# Designing a minibinder against an inhibitor of vertebrate lysozyme

The starting design is a 68-residue minibinder that lays its β-strands and adjoining loops against a helix and neighbouring loops of its target, the inhibitor of vertebrate lysozyme from Pseudomonadota. All structures and binding effects here are computational predictions, not measurements.

Target sequence: MSFNPMQGASVMKKTLIALFLSFTMLSAYAQSDLTVSSLATHNETKAAFEKMVGKHPLPRWVTEGGTHSQNRQVNIDGKHFLVLNACKPHDCAAQNIAVLYSAEAKKMAGVFSTRDDKASSQTLIWLNMDDDLSIDGKTVLLAALTGSLENHPDQFNFK

Starting design: MSALYELEIVKRIEIGEDVVLVIFRDREGRKYFVVLRPGEPSWHMDAEEVIEKYREYLSEETLEEILS

Folding the sequences together gives this model.
């Protein structure tokens, strides 16, 4: 985008305010509406998302858009994490993903769940789980997958 | 919704170094168990399966919790 500098310092305030308001609103709006699919496509997060997924062949709905649940915030080891949850459109019981994300900690980790009711089986694929997040992070991610985090949002903060 | 989605976490028990037992309960009060370990996939188990696979990690108190 090319820009055109406005003339006159006193007149610049109106033009700059309009530009700042537009830029600020877009940035704030994008931050407040994060979803699993936006983590995969947003410039600030897509590299971390690709690292989190690694070589795991996740289905296309994960990056294209699933049925999104309300984001939650939890504390783990003195750091704030955003917890994001999404499921396969029209078939949430079959496939589900939960993601822990902290820009401050520079961490993104998750779990992808596949359930086959006919075989009474469930497979969990852990995504980029570090040793320092291992127990508490897995507990939060399981709570997100099971609905326990939504139902008891204050019970999953770990020191 | 899936059976997993409707499970509530009832208790989280450290049963060994980097080994955590998570107890779930469905709306009918039935218990399901997951054991979390670094780097391993996990799946839910019933009480008999978790006891058979993890007996060496289970104190008497934990066994009572599993079977209650």
């Amino acid at each position: 985008m090319s820009f055109n500098p406005m003339q006159g310092a006193s007149v610049m305030k109106k033009t700059l305010i309009a530009l700042f308001l537009s830029f600020t609103m877009l940035s704030a709006y994008a931050q407040s509406d994060l979803t699993v699919s936006s983590l995969a496509t947003h410039n600030e997060t897509k590299a971390a998302f690709e690292k989190m997924v690694g070589k795991h062949p996740l289905p296309r709905w994960v990056t294209e858009g699933g049925t999104h649940s309300q984001n939650r915030q939890v504390n783990i080891d003195g750091k704030h994490f955003l917890v994001l949850n999404a499921c396969k459109p029209h078939d949430c019981a079959a496939q589900n993903i939960a993601v822990l994300y902290s820009a401050e900690a520079k961490k993104m980790a998750g779990v992808f769940s596949t359930r086959d009711d006919k075989a009474s089986s469930q497979t969990l694929i852990w995504l980029n789980m570090d040793d320092d997040l291992s127990i508490d992070g897995k507990t939060v991610l399981l709570a997100a997958l099971t609905g326990s985090l939504e139902n008891h949002p204050d019970q999953f903060n770990f020191k | 919704m899936s059976a997993l989605y409707e499970l509530e976490i009832v208790k989280r028990i450290e049963i060994g170094e980097d080994v955590v037992l998570v107890i779930f309960r469905d709306r009918e009060g039935r218990k399901y168990f997951v054991v979390l370990r670094p780097g391993e996939p996990s799946w839910h188990m019933d009480a008999e399966e978790v006891i058979e696979k993890y007996r060496e990690y289970l104190s008497e108190e934990t066994l009572e919790e599993i079977l209650s």

On the binder's first strand, Ile9 rests against target Ala143, Ser148 and Phe156, while Glu8 hydrogen-bonds to target His152. Arg12 forms a salt bridge with target Asp136 and a hydrogen bond with Thr139. From the next strands, Val20, Phe24 and Leu36 cover target Ile135, Lys138, Leu142 and Thr146. Loop residues Leu4, Leu7 and Arg37 complete the footprint.

Each round modifies the current lead, the best design up to that point. Residues numbered above 68 belong to the target, and lower numbers belong to the binder unless stated otherwise.

## The flanking loops

Round 1 changes Ser42 to Ala in a loop that brushes target Leu124 and Trp126. Once alanine is in place, the binder is predicted to bind more loosely. The variant cannot be placed on the target with confidence, so a role for the hydroxyl in organizing the loop is only a guess.

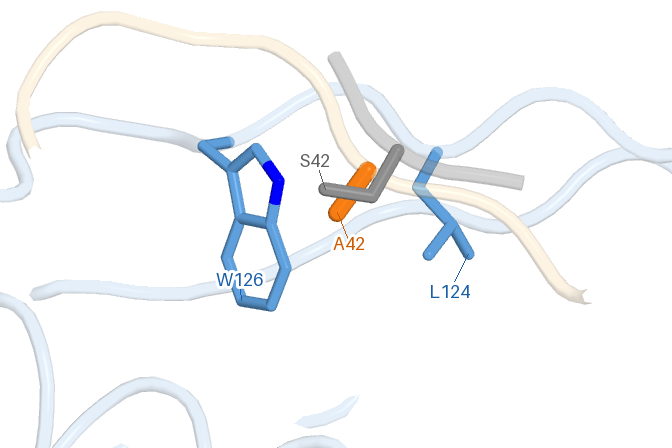
Ser42 to Ala near target Leu124 and Trp126, with the old side chain gray, the new one orange and target residues blue. Each close-up shows one of several predicted models, with close polar atoms joined by dashes; only those that persist from model to model count as bonds in the text.

Round 2 combines Leu4 to Ile, Tyr5 to Asn and Glu8 to His. Leu4 sits against target Gln122 and Thr146, Tyr5 grazes Leu145 through Gly147, and Glu8 bonds to His152. Per the model, the combination probably lowers affinity. No reliable pose emerges, and the loss cannot be assigned to any one substitution. The starting design remains the current lead.

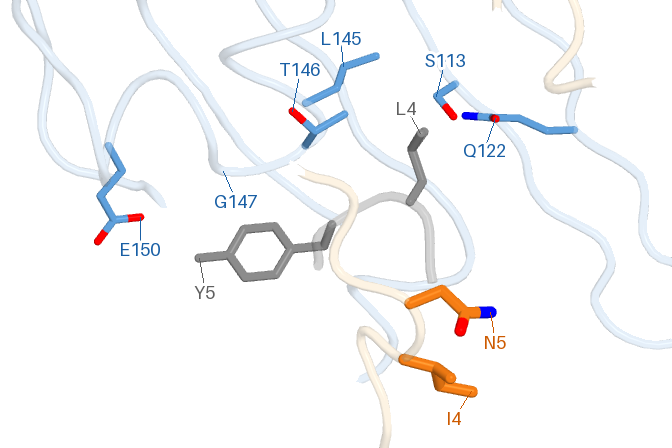
Leu4 to Ile and Tyr5 to Asn, overlaid on the earlier pose near target Gln122, Leu145, Thr146 and Gly147.

## The strands and loops around the target helix

Round 3 alters the second strand with Val20 to Ala, Val22 to Ile and Phe24 to Leu. Val20 touches target Ile135, Val22 has no steady partner, and Phe24 covers Leu142 and Thr146. As I read the prediction, this is a large gain for binding, and the variant becomes the current lead.

Ala20 still meets Ile135, Ile22 now reaches Leu142, and Leu24 only skims Thr146. Trp43 gains contact with target Gln122, while Leu7 lets go of Thr146 and Leu36 of Leu142. Redistributing bulk may seat the sheet better on the helix, but the credit belongs to the set.

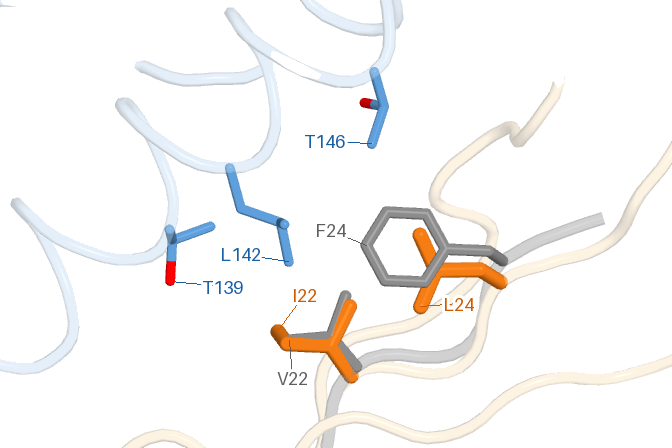
Phe24 to Leu and Val22 to Ile beside target Thr139, Leu142 and Thr146.

Round 4 changes Glu40 to Ile at a loop position with a backbone hydrogen bond to target Lys138. With isoleucine installed, the binder is expected to hold the target more loosely. Ile40 makes no lasting contact, perhaps because a side chain branched at its β-carbon restricts the loop's shape.

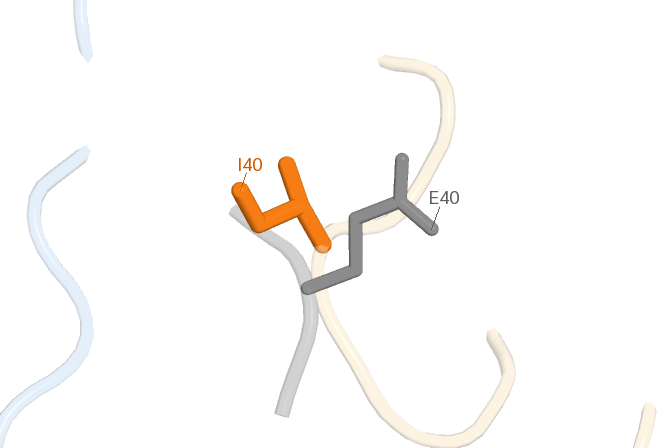
Glu40 to Ile, with no target residue near enough to draw.

Round 5 changes Leu36 to Glu on the third strand, where leucine lies against target Lys138 and Thr139. According to the model, this probably lowers affinity sharply, and no dependable pose remains. Glutamate could in principle pair with the lysine, but partly burying a charge in place of nonpolar packing likely costs more.

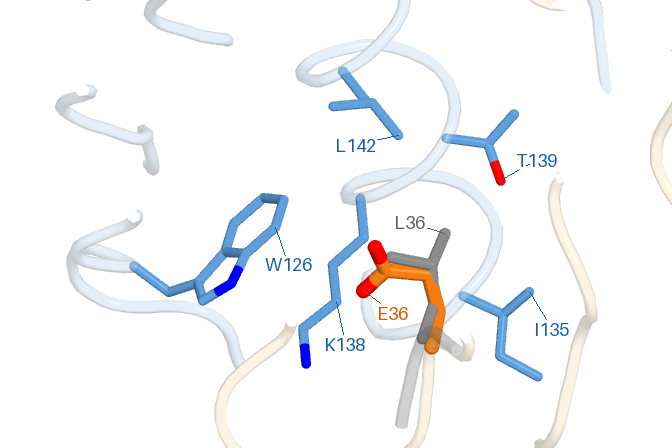
Leu36 to Glu among target Trp126, Ile135, Lys138, Thr139 and Leu142.

Round 6 combines Arg12 to Glu, Val19 to Ile and Ala20 to Leu. Arg12 pairs with target Asp136, hydrogen-bonds to Thr139 and the Ile135 backbone, and leans on Phe158. Val19 grazes Ile135, and Ala20 sits against it. I read this as a large predicted loss, with the binder's placement unresolved. Repulsion between Glu12 and Asp136 is plausible, as is crowding by Leu20, but neither is tested alone.

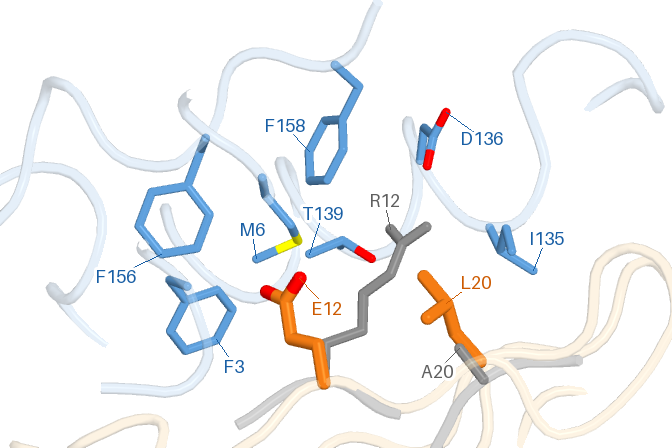
Arg12 to Glu and Ala20 to Leu, overlaid on the earlier pose near target Ile135, Asp136, Thr139 and Phe158.

Round 7 changes Lys11 to Asp at a first-strand position without steady target contact. Once aspartate is in place, the binder is predicted to bind much more tightly, making this the current lead. Asp11 has no steady partner either, though Leu7 gains a backbone-to-backbone hydrogen bond with target Gly147. The charge reversal may act indirectly, as local contacts do not explain the gain.

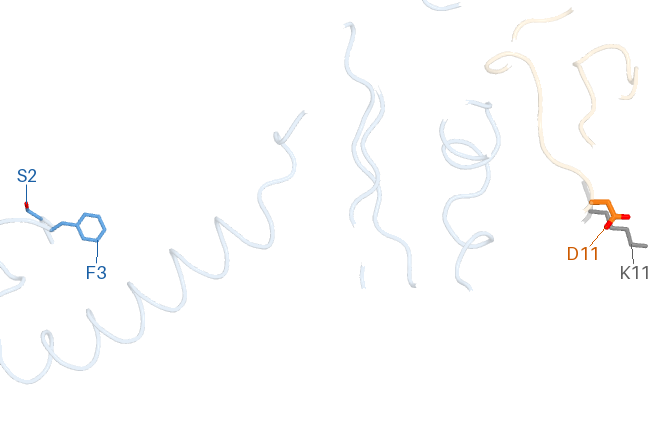
Lys11 to Asp, shown with the target's Ser2 and Phe3.

Round 8 combines Met1 to Asn, Arg12 to Met and Leu36 to Met. Met1 has a backbone hydrogen bond to target Arg115 and touches Ser120 and Ser121. Arg12 engages Asp136, Thr139 and Phe158, while Leu36 nestles among Trp126, Ile135 and Lys138. Per the model, affinity probably falls steeply, and no trustworthy pose results. Methionine cannot keep the Arg12 salt bridge, although the other substitutions may contribute too.

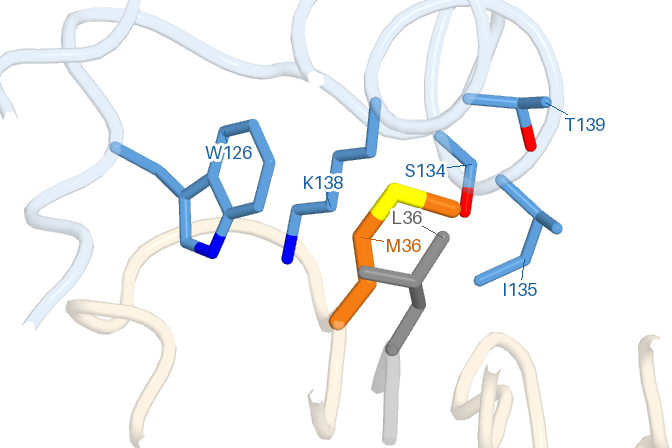
Leu36 to Met, overlaid on the earlier pose near target Trp126, Ile135 and Lys138.

## The rim loops and the first strand

Round 9 changes Tyr5 to Phe, removing the hydroxyl from a ring that lies against target Cys92 and Ala93. The way I see it, this is a large loss for modelled binding. Phe5 settles on target Thr146 instead, and His44 loses contact with Gln122. The hydroxyl may help keep the ring in its earlier position.

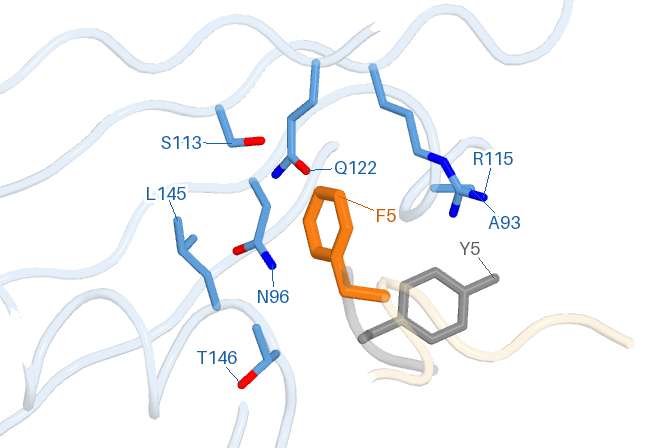
Tyr5 to Phe, with target Ala93, Gln122, Leu145 and Thr146.

Round 10 changes Pro38 to Asp in the loop after the third strand, where proline only brushes target Lys138. With this substitution, the binder is expected to bind far more loosely, and its pose is uncertain. Because proline contributes so little contact, its value probably lies in constraining the backbone.

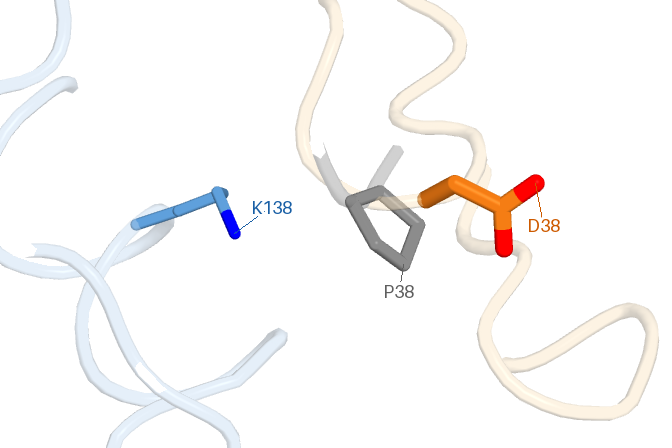
Pro38 to Asp beside target Lys138.

Round 11 changes Glu40 to Val, with the glutamate now lightly touching target Trp126. The model indicates that this probably lowers affinity substantially. Val40 makes similarly faint contact, but other interactions rearrange. Gly39 gains a backbone hydrogen bond to target Lys138, Leu7 meets Thr146 and Glu8 meets His152. Meanwhile Tyr5 leaves Ala93, and the hydrogen bonds from Leu7 to Gly147 and Glu8 to Asn151 disappear. As with isoleucine, β-branching may distort the loop.

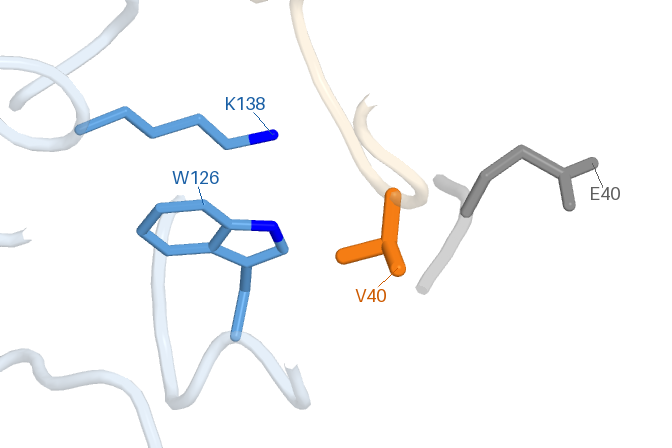
Glu40 to Val near target Trp126 and Lys138.

Round 12 changes Ile9 to Val. Isoleucine fits among target Leu142, Ala143, Ser148 and Phe156, with a backbone hydrogen bond to Ser148. To my eye, the prediction shows a large loss. The pose shifts, leaving Val9 against target Gln122 and Leu124, bonded backbone to backbone with Gln122. Leu4 loses Leu145 and His44 loses Gln122. Valine may be too short to anchor the strand at its original site.

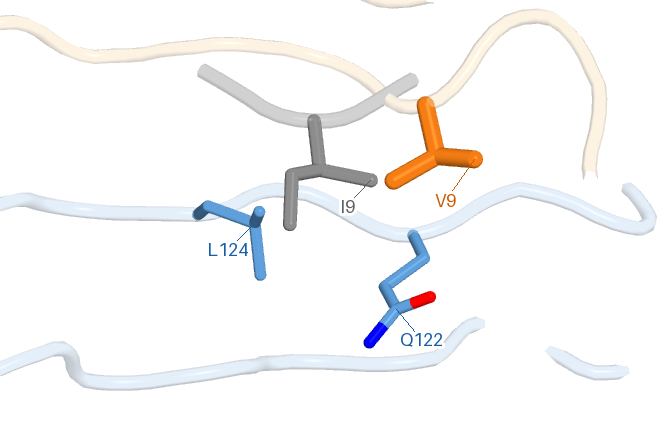
Ile9 to Val near target Gln122 and Leu124, with the old binder overlaid on the new pose.

## The loops near target Gln122

Round 13 changes Trp43 to Lys, where the ring only skims target Gln122 and Thr123. Once lysine is in place, the binder is predicted to bind more tightly, and this becomes the current lead. Lys43 itself just grazes Gln122. Leu4, however, trades target Leu145 for Leu124 and Leu142 and gains a backbone hydrogen bond to Gln122. Removing a bulky, little-used ring may let the N-terminal loop settle closer.

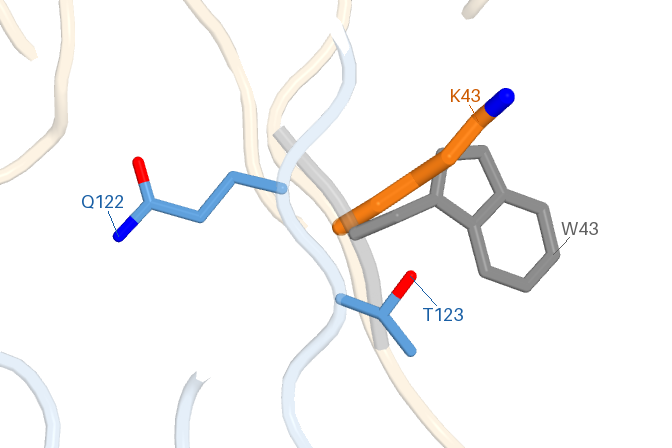
Trp43 to Lys beside target Gln122 and Thr123.

Round 14 changes Leu7 to Arg at the residue whose backbone bonds to that of target Gly147. Per the model, this probably lowers affinity. Arg7 makes only glancing contact with target Gln122, Thr146 and Ser148. Met1 and Leu4 lose their backbone bonds to Arg115 and Gln122, and Leu4 leaves Leu124. Leucine's side chain apparently helps position the whole loop.

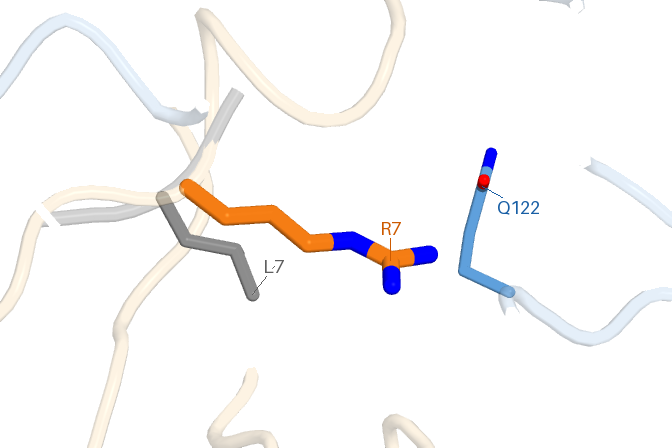
Leu7 to Arg, shown with target Gln122.

Round 15 changes Glu40 to Phe, replacing a residue in faint contact with target Trp126 and Lys138. I see this as a non-event for predicted binding, and Glu40 stays. Phe40 brushes Trp126, and Met1 loses its bond to Arg115. Tolerance of phenylalanine suggests that branching, more than hydrophobicity, handicaps isoleucine and valine, although each is tested on a different lead.

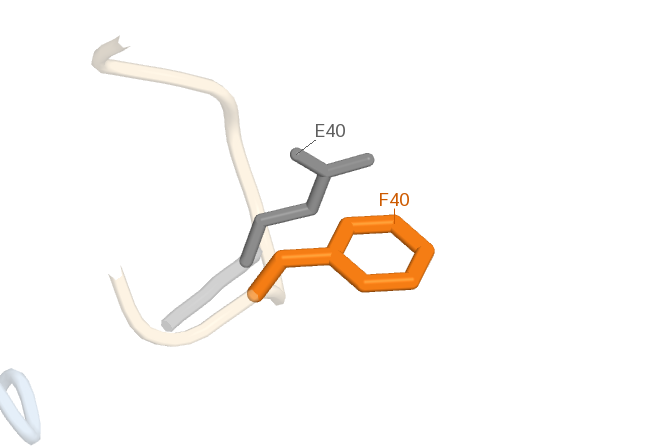
Glu40 to Phe, with no target residue within drawing range.

Round 16 changes Ala3 to Ile, where alanine rests on target Arg115. With isoleucine there, the binder is expected to bind about as before, so Ala3 is kept. Ile3 has no steady partner and Met1 again loses its bond to Arg115, suggesting that these peripheral contacts contribute little.

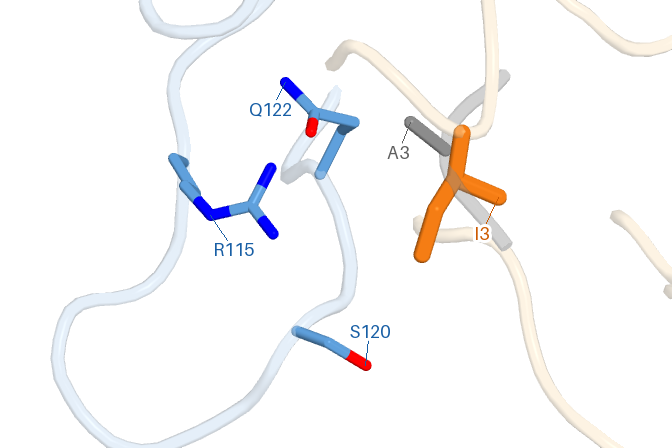
Ala3 to Ile near target Arg115, Ser120 and Gln122.

## The ends of the target helix

Round 17 changes Val19 to Asp at a second-strand position with no persistent target contact. By the model's account, this probably lowers affinity greatly. Asp19 grazes target Ile135, Ala3 gains Ala93, and Arg12 leans on Thr139. Leu4 returns to Leu145, giving up Leu124, Leu142 and its bond to Gln122. Aspartate favors strands much less than valine does and may unsettle the sheet.

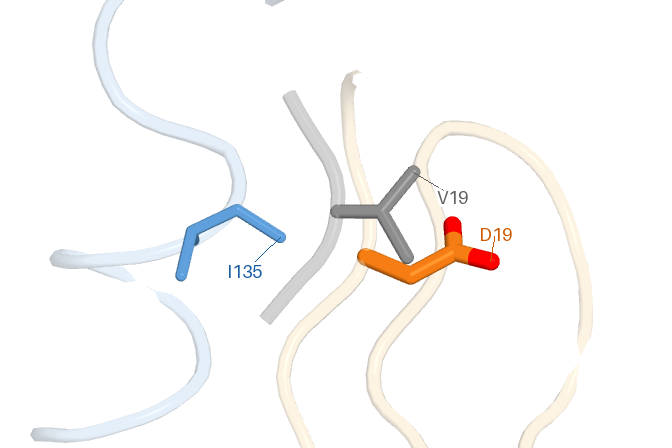
Val19 to Asp beside target Ile135.

Round 18 changes Leu7 to Asn, again at the backbone link to target Gly147. As I read it, this is a large loss for computed binding. Asn7 only skims target Thr146 through Ser148. Val34 gains Leu124, but Met1 loses its bond to Arg115 and Leu4 releases Gln122. Together with the arginine result, this suggests that the loop needs a nonpolar side chain here.

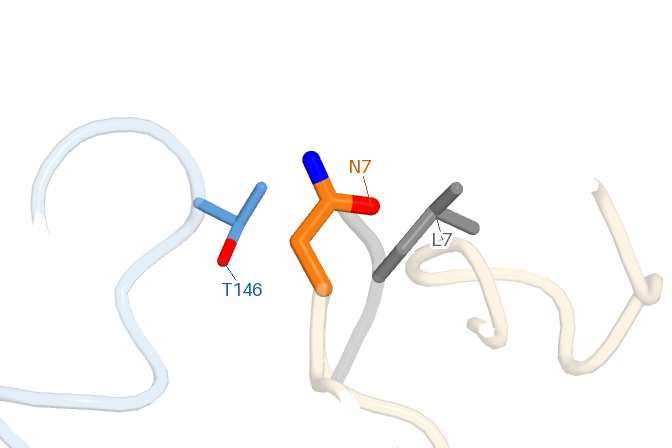
Leu7 to Asn beside target Thr146.

Round 19 changes Ile9 to His at the site formed by target Leu142, Ala143, Ser148 and Phe156. Once histidine is in place, the binder is predicted to bind much as before, and Ile9 is retained. His9 keeps the backbone bond to Ser148 and the contact with Phe156, though Leu7 loses its bond to Gly147. The ring may supply reach that valine lacks.

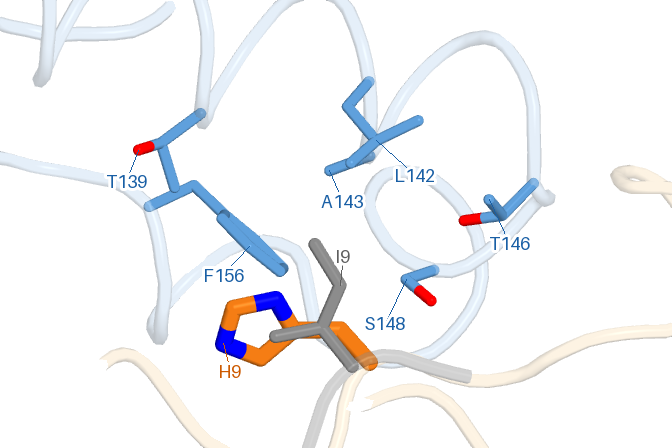
Ile9 to His among target Leu142, Ala143, Ser148 and Phe156.

## The whole interface

The best design overall is the lead from round 13, predicted to bind far better than the start. It carries Lys11 to Asp, Val20 to Ala, Val22 to Ile, Phe24 to Leu and Trp43 to Lys.

Final design: MSALYELEIVDRIEIGEDVALIILRDREGRKYFVVLRPGEPSKHMDAEEVIEKYREYLSEETLEEILS

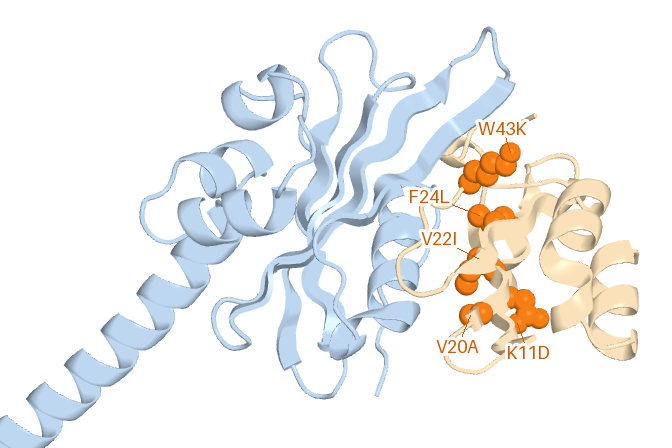
The final complex, with the target pale blue, the binder pale orange and side chains that differ from the start as orange spheres.

The predictions favor a nonpolar face along the target helix. Leu4, Ile9, Ile22 and Val34 surround target Leu142, and Leu36 lies against Trp126 and Lys138. Position 9 appears to need enough reach to meet Phe156, which isoleucine or histidine provides. Ala20, Ile22 and Leu24 are favored as a group.

Polar contacts frame that face. Arg12 pairs with target Asp136, Glu8 bonds to Asn151 and His152, and Ser42 bonds to Leu124 and Trp126, although Arg12 and Glu8 are only replaced alongside other residues. Backbone bonds tie Leu4, Leu7 and Arg37 to target Gln122, Gly147 and Lys138.

Around the edges, the predictions favor Tyr5, Leu7, Asp11, Val19, Pro38 and Lys43, even though several hardly meet the target. They disfavor removing the hydroxyl at 5 or 42, polar replacements at 7, valine at 9, acidic residues at 19, 36 or 38, and β-branched side chains at 40.